The target is a DUF488 family protein from Phormidium.

Target sequence: MSLRIQTSCYSKVPPSPRAICISRGMPRGKQYKRYWPLAPGPWFKSVDQDEYRRRYFAQLNQLDPVEVLCDLFELTGQLDPILLCYEPPGQFCHRRLFAEWINAQCPSWEIPEMK

Starting minibinder sequence: NEEEEIERFIYIAEFFLSLLEFAKNSGSSKEELEKAFERLKEFIRRLLKNFPPGDVEFIERILEEKANQ

Backbone model:
């Protein structure tokens, strides 16, 4: 059984104990919990999708995935995290690249996009 | 209430069991797995610092039993 992490976007998920901002910015007037290690680097607006994938996975590969999962669990107060970015479902977003990265290391760990 | 506390404790135990499975899948040697297991115990103490010591020890014991499987 795995931690039930999900991904979503700010338009669907308001601030709450489970909601974690992993983008470089945050919606105006909203106070989300934030986890900086999963936010993309300053290059995020200046590269195409192929380079974005390469740089973001390089960034993730510097992290300990067990520590990341523990950090997220602690940050929510021991609830199921919802990782948030701006892009609506189906659009290219680093939140789905994080899901790929976790699943590649442990196939039983699925991080679905919230419906 | 007692029922809600039991459910929360079970959820936390299941979380650490899933992390142990993750660590086993990413480890390649006995030494790497032992290192990952010690790191998980450190995370248990950090995440459960406000929990009773008996509950923390119970979770650690379950993880040790599963690590030897």

All structures and effects described here are a model's predictions, plausible but not checked by experiment.

## Variant 1: S18V + L19W + F22L

On the binder's first helix, S18 touched target S2, L19 lay against target L69 and W109, and F22 sat among target P65, L69, I102, C106 and W109. With all three changed, predicted affinity was far lower than for the starting design, the initial reference. No reliable binding pose emerged. Tryptophan may have crowded position 19 while leucine underfilled the hydrophobic site at 22.

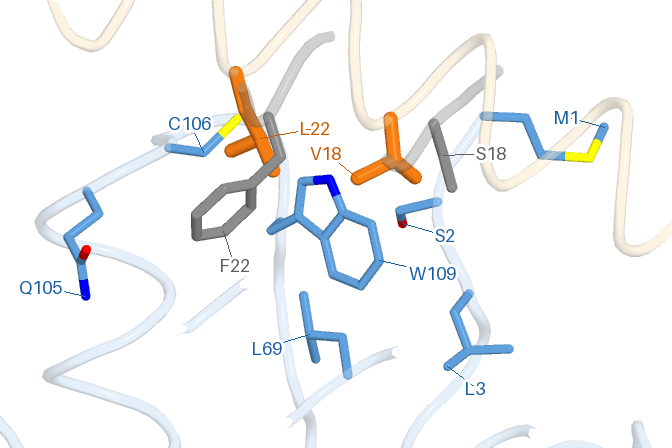
F22L and S18V laid onto the reference pose near target S2, L69 and W109, with old side chains gray, new ones orange and target residues blue. Only one of the repeated predictions is pictured each time, with dashes for its possible hydrogen bonds; some don't hold up in repeat predictions, and the text doesn't count them.

## Variant 2: L19A + F22L + R46M

L19 and F22 shared target L69 and W109, while R46, on the second helix, formed a salt bridge with target E74. The variant came out behind in the prediction, and its placement was uncertain. The smaller side chains probably buried less hydrophobic surface, and methionine has no charge to offer glutamate.

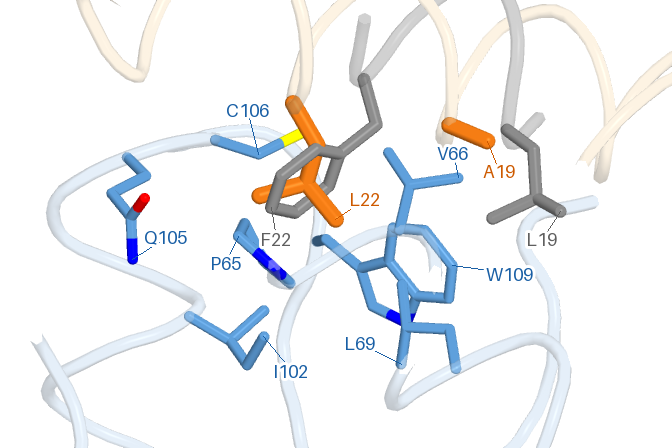
F22L and L19A near target L69, I102 and W109.

## Variant 3: L47K + F51L

L47, on the second helix, rested on target F73 and E74; the loop residue F51 had no lasting target contact. These changes were expected to hurt badly, and the model could not settle on a complex. Lysine may have been a poor neighbor for the target's aromatic ring, or losing F51 may have disturbed the binder's own fold.

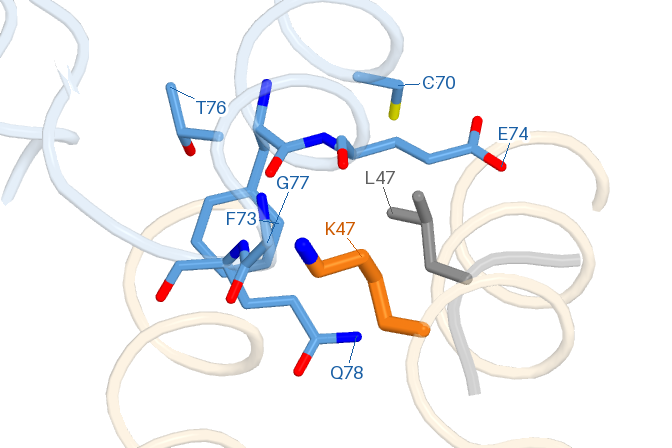
L47K laid onto the reference pose beside target F73 and E74.

## Variant 4: E14Y + S18K + R39Q

E14 and S18 touched target M1 and S2 respectively, and R39, on the second helix, paired with target D64. The modelled interface deteriorated sharply, leaving no trustworthy pose. Larger side chains near the start of the target chain or the missing charge pair could have been responsible.

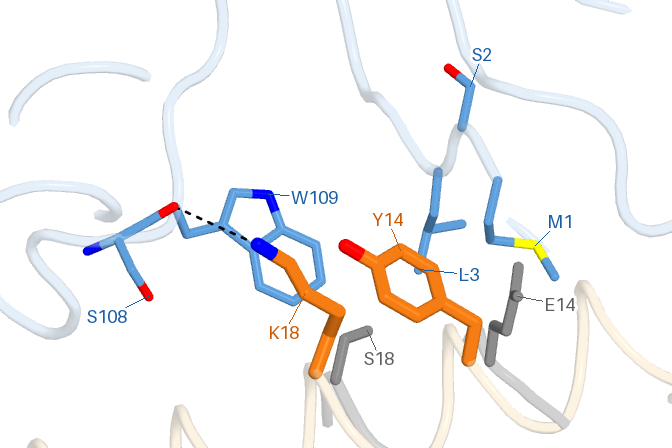
S18K and E14Y near target M1, S2 and L3.

## Variant 5: S18G + L19F + R46K

S18 met target S2, L19 met target L69 and W109, and R46 bridged to target E74. The variant was predicted to bind much more weakly and could not be placed with confidence. Lysine kept the charge, but glycine tends to loosen a helix, and phenylalanine, like tryptophan earlier, may have been too bulky at 19.

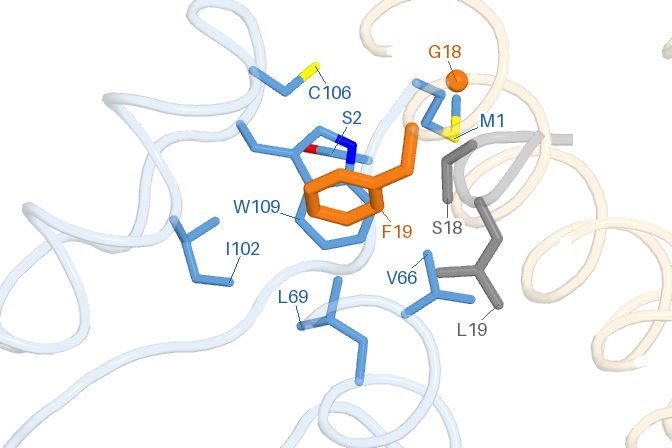
L19F and S18G laid onto the reference pose near target S2, L69 and W109.

## Variant 6: R8L + R46L

R8, early in the first helix, hydrogen-bonded to target Q78, and R46 paired with target E74. Predicted affinity fell steeply, and no dependable arrangement was found. Leucine can make neither interaction, which suggested that at least one of these polar links mattered.

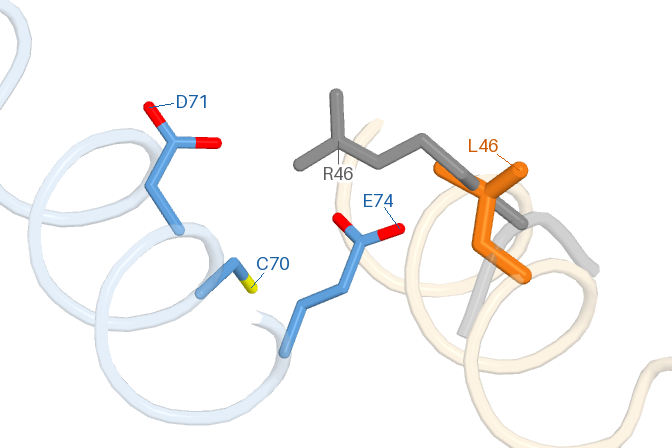
R46L laid onto the reference pose near target C70, D71 and E74.

## Variant 7: E14D + L19V

E14 lay against target M1, and L19 against target L69 and W109. The modelled interface improved, and this variant became the reference. D14 only grazed target S2, which binder S18 no longer touched, while V19 packed against target V66 and L69. A compact hydrophobic side chain at 19 may have let the helix seat better, though the two changes were not tested apart.

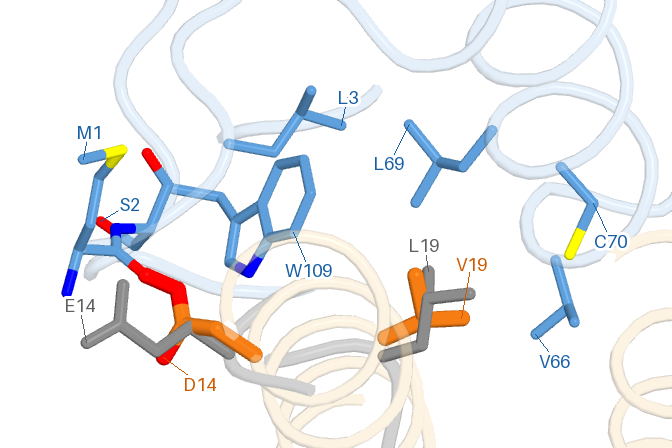
L19V and E14D near target S2, V66 and L69.

## Variant 8: R8T + I12K + A23Q

Along the first helix, R8 hydrogen-bonded to target Q78 and the backbone of G77, I12 covered target F73 and Q78, and A23 brushed target V66. The variant came out far behind in the prediction, with no well-defined pose. Threonine was probably too short for arginine's bonds, and lysine would have brought a charge against F73.

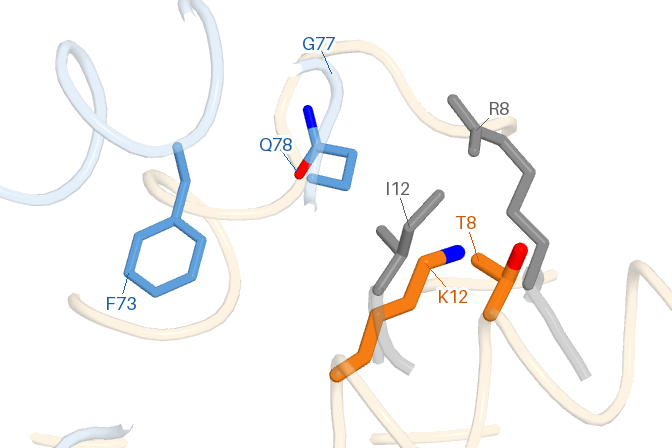
I12K and R8T near target F73, G77 and Q78.

## Variant 9: F15I + S26A

F15, midway along the first helix, contacted target L3, L69, C70 and F73; S26, at the helix's end, touched target Q105. Much weaker binding was predicted. A26 kept its contact, but I15 reached only target F73 and Q78, and binder I12 and L47 both lost F73. A new salt bridge from D14 to target R4 did not compensate. Isoleucine probably could not fill the space the ring had occupied.

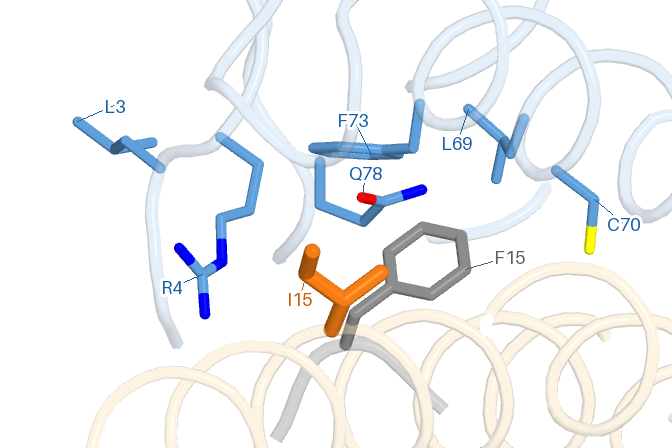
F15I near target L3, L69, C70 and F73.

## Variant 10: Y11F + A23G + S26Q

Y11, on the first helix, packed against target F73 and Q78 and hydrogen-bonded to the side chain and backbone of target D80. A23 skimmed target V66, and S26 touched target Q105. The changes were expected to hurt considerably, and the binder's position became uncertain. Phenylalanine lacks the hydroxyl that could bond to D80, and glycine may also have weakened the helix.

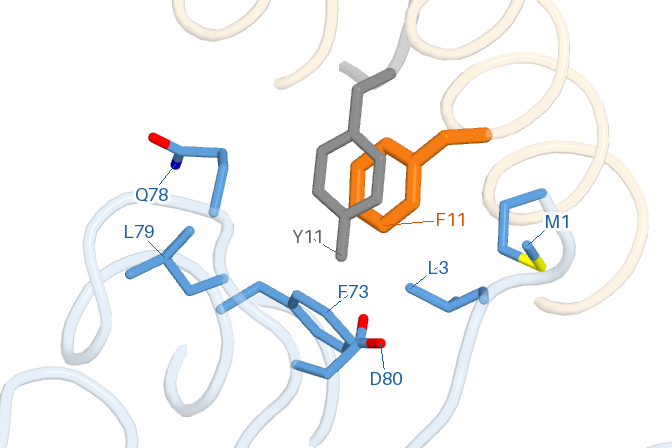
Y11F near target F73, Q78 and D80.

## Variant 11: F15W + F43S

F15 contacted target L3, L69, C70 and F73, while F43, on the second helix, lay over target C70 and E74. Predicted affinity was higher, and both changes passed into the new reference. W15 packed against target R4, I5, L69, F73 and P81 and hydrogen-bonded to target D80. S43 kept only C70, while binder R8 gained a bond to the backbone of target Q78. Tryptophan likely suited this site because it combines a broad ring with a hydrogen-bond donor; serine may have made room for the helices to adjust.

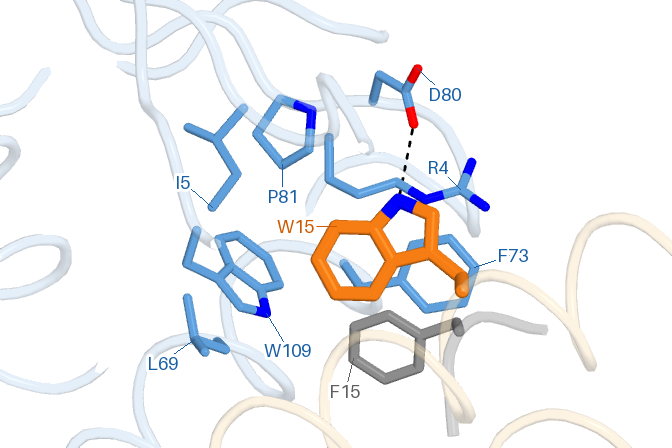
F15W among target R4, I5, L69, F73, D80 and P81.

## Variant 12: W15F + N25E

W15 spanned the target's site around I5, F73 and P81 and bonded to D80; N25, late in the first helix, touched target C106. This variant was predicted to bind more weakly. F15 returned to its earlier partners without the D80 bond, and R8 lost its bonds to the backbone of target G77 and Q78. E25 kept C106 and added a hydrogen bond to target S108. The result supported a role for tryptophan, although N25E accompanied its removal.

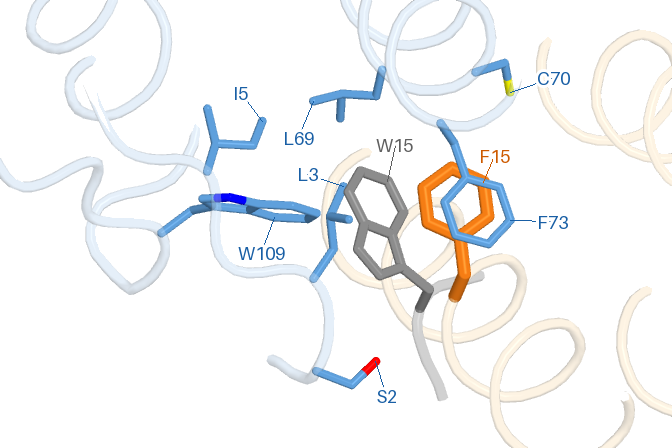
W15F near target L3, L69, C70 and F73.

## Variant 13: K35A + R39I

On the second helix, K35 had no persistent partner on the target, and R39 now lay against target E67. Predicted affinity was essentially unchanged, so the reference stood. A35 made no steady contact either, and I39 touched target V66 and E67. Position 39 apparently did not need a positive charge in this design.

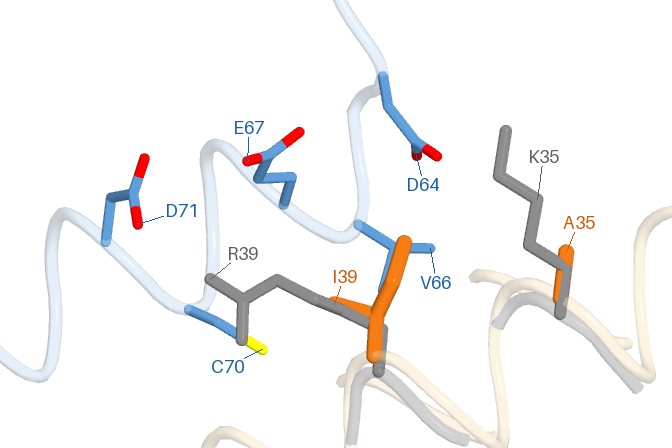
R39I and K35A near target D64, V66 and E67.

## Variant 14: W15Y + F22T

W15 held the target's site around F73 and D80, and F22 was enclosed by target P65, L69, I102, Q105, C106 and W109. The modelled interface deteriorated severely, and no convincing pose remained. Small, polar threonine probably left the hydrophobic site at 22 unfilled, and tyrosine may not have matched tryptophan's shape.

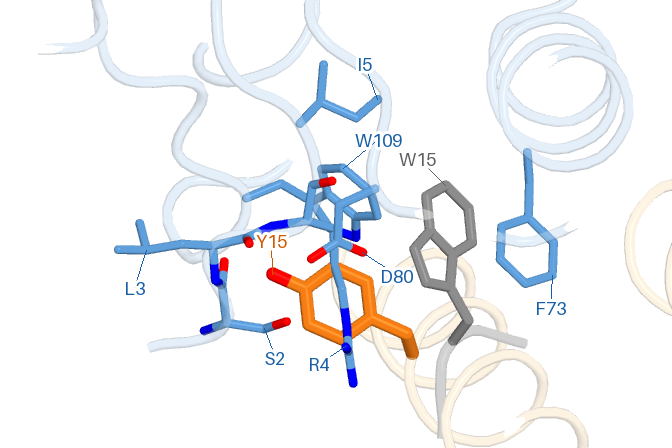
W15Y laid onto the reference pose near target I5, F73 and D80.

## Variant 15: S26A + R39F + I59L

S26 touched target Q105 and R39 touched target E67; I59, on the third helix, had no regular target contact. The variant was predicted to bind more tightly and became the reference. A26 kept Q105, F39 lay against target E67 and C70, and L59 still made no steady contact. Binder W15 gained target W109 and K35 formed a salt bridge with target D64, although F16 and L47 lost target F73. The ring at 39 may have supplied useful packing on the target helix, but its share of the gain was not isolated.

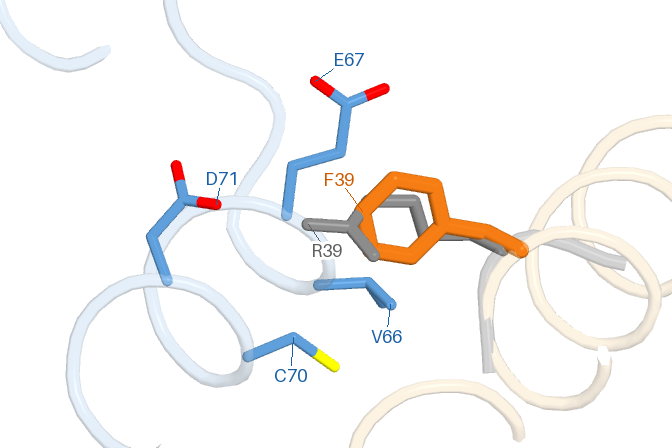
R39F near target V66, E67 and C70.

## Variant 16: F22L + A23K + F39W

F22 filled the hollow lined by target L69, I102 and W109, A23 lightly touched target V66, and F39 covered target E67 and C70. Predicted affinity dropped far below the reference, and the model found no secure placement. Leucine again may have underfilled the hollow, while the larger residues at 23 and 39 could have crowded the target helix.

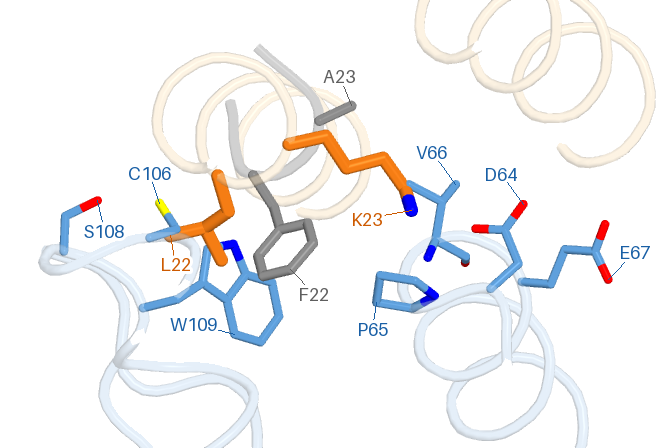
F22L and A23K laid onto the reference pose near target P65, V66 and W109.

## Variant 17: S18I + V19L

S18 packed against target W109 and made a hydrogen bond to it involving the backbone; V19 touched target L69. The pair was expected to hurt greatly. I18 contacted target L3, R4 and W109 without that bond, and L19 reached target L69 and C70. Meanwhile binder W15 lost target W109 and F22 lost target Q105. Added bulk between these aromatic anchors probably shifted them, despite the new contacts.

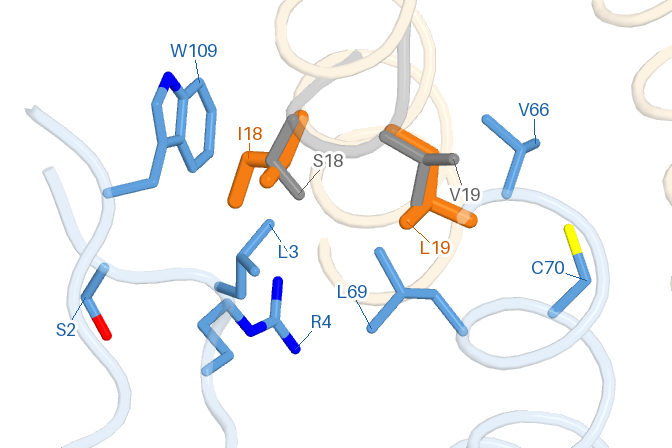
S18I and V19L near target L3, R4, L69, C70 and W109.

## Variant 18: R8E + F39H

R8 lay along target Q78 and bonded to the backbone of target G77 and Q78; F39 rested on target E67 and C70. In the prediction, this variant fell far behind. H39 kept the same partners, but E8 had no stable contact, Y11 lost target F73, and W15 lost target W109 and its bond to D80. Glutamate cannot donate hydrogen bonds to backbone carbonyls, so R8E was the likelier cause, though histidine may have contributed.

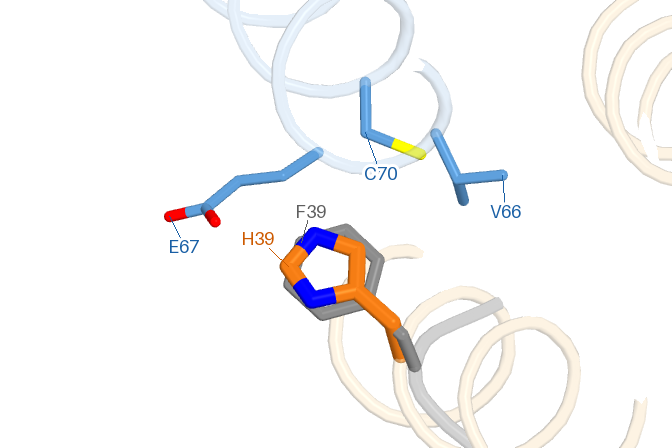
F39H near target V66, E67 and C70.

## Variant 19: W15F + F22I + F39W

W15 occupied the target's site around F73, D80 and W109, F22 the hollow by target L69 and I102, and F39 the surface of target E67 and C70. Far weaker binding was predicted, with no credible pose. Shrinking both aromatic anchors probably cost too much packing, and the effect of tryptophan at 39 could not be separated out.

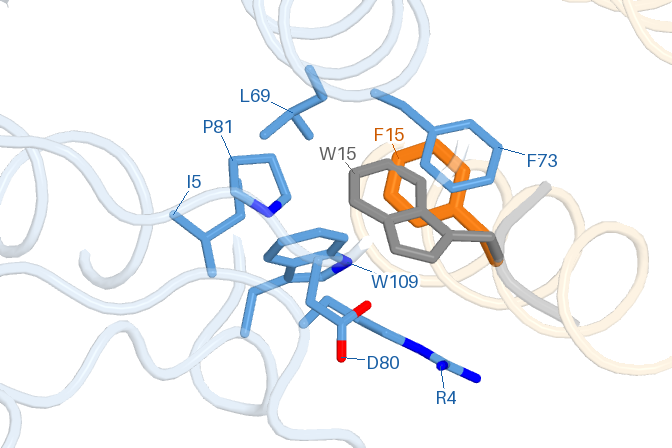
W15F laid onto the reference pose near target F73, D80 and W109.

## The resulting design

Variant 15 was the best overall, carrying E14D + F15W + L19V + S26A + R39F + F43S + I59L. It had a confidently modelled interface and was predicted to bind far more tightly than the starting design.

Final sequence: NEEEEIERFIYIADWFLSVLEFAKNAGSSKEELEKAFEFLKESIRRLLKNFPPGDVEFLERILEEKANQ

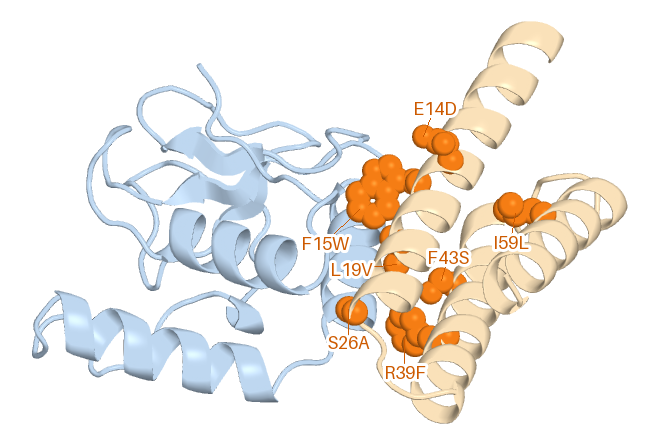
The whole final complex, with the target pale blue, the binder pale orange and side chains that differ from the start as orange spheres.

## What the predictions favor

The predictions favored two aromatic anchors on the binder's first helix: tryptophan at 15, packing around target F73 and bonding to D80, and phenylalanine at 22, among target L69, I102 and W109. Between them, small residues fared best, serine at 18 and valine at 19. Nearby, hydrophobic I12 covered target F73.

Polar groups framed this core. Binder R8 bonded to the backbone of target G77 and Q78, and Y11 to target D80, while D14, K35 and R46 paired with target R4, D64 and E74 respectively. On the second helix, phenylalanine at 39, a small residue at 43 and leucine at 47 suited the modelled interface.

Since changes always came in groups, these preferences are inferences. The predictions argued against shrinking either anchor, adding bulk at 18 or 19, placing glycine in the first helix, putting lysine at 12 or 47, and removing the polar groups at 8, 11 or 46.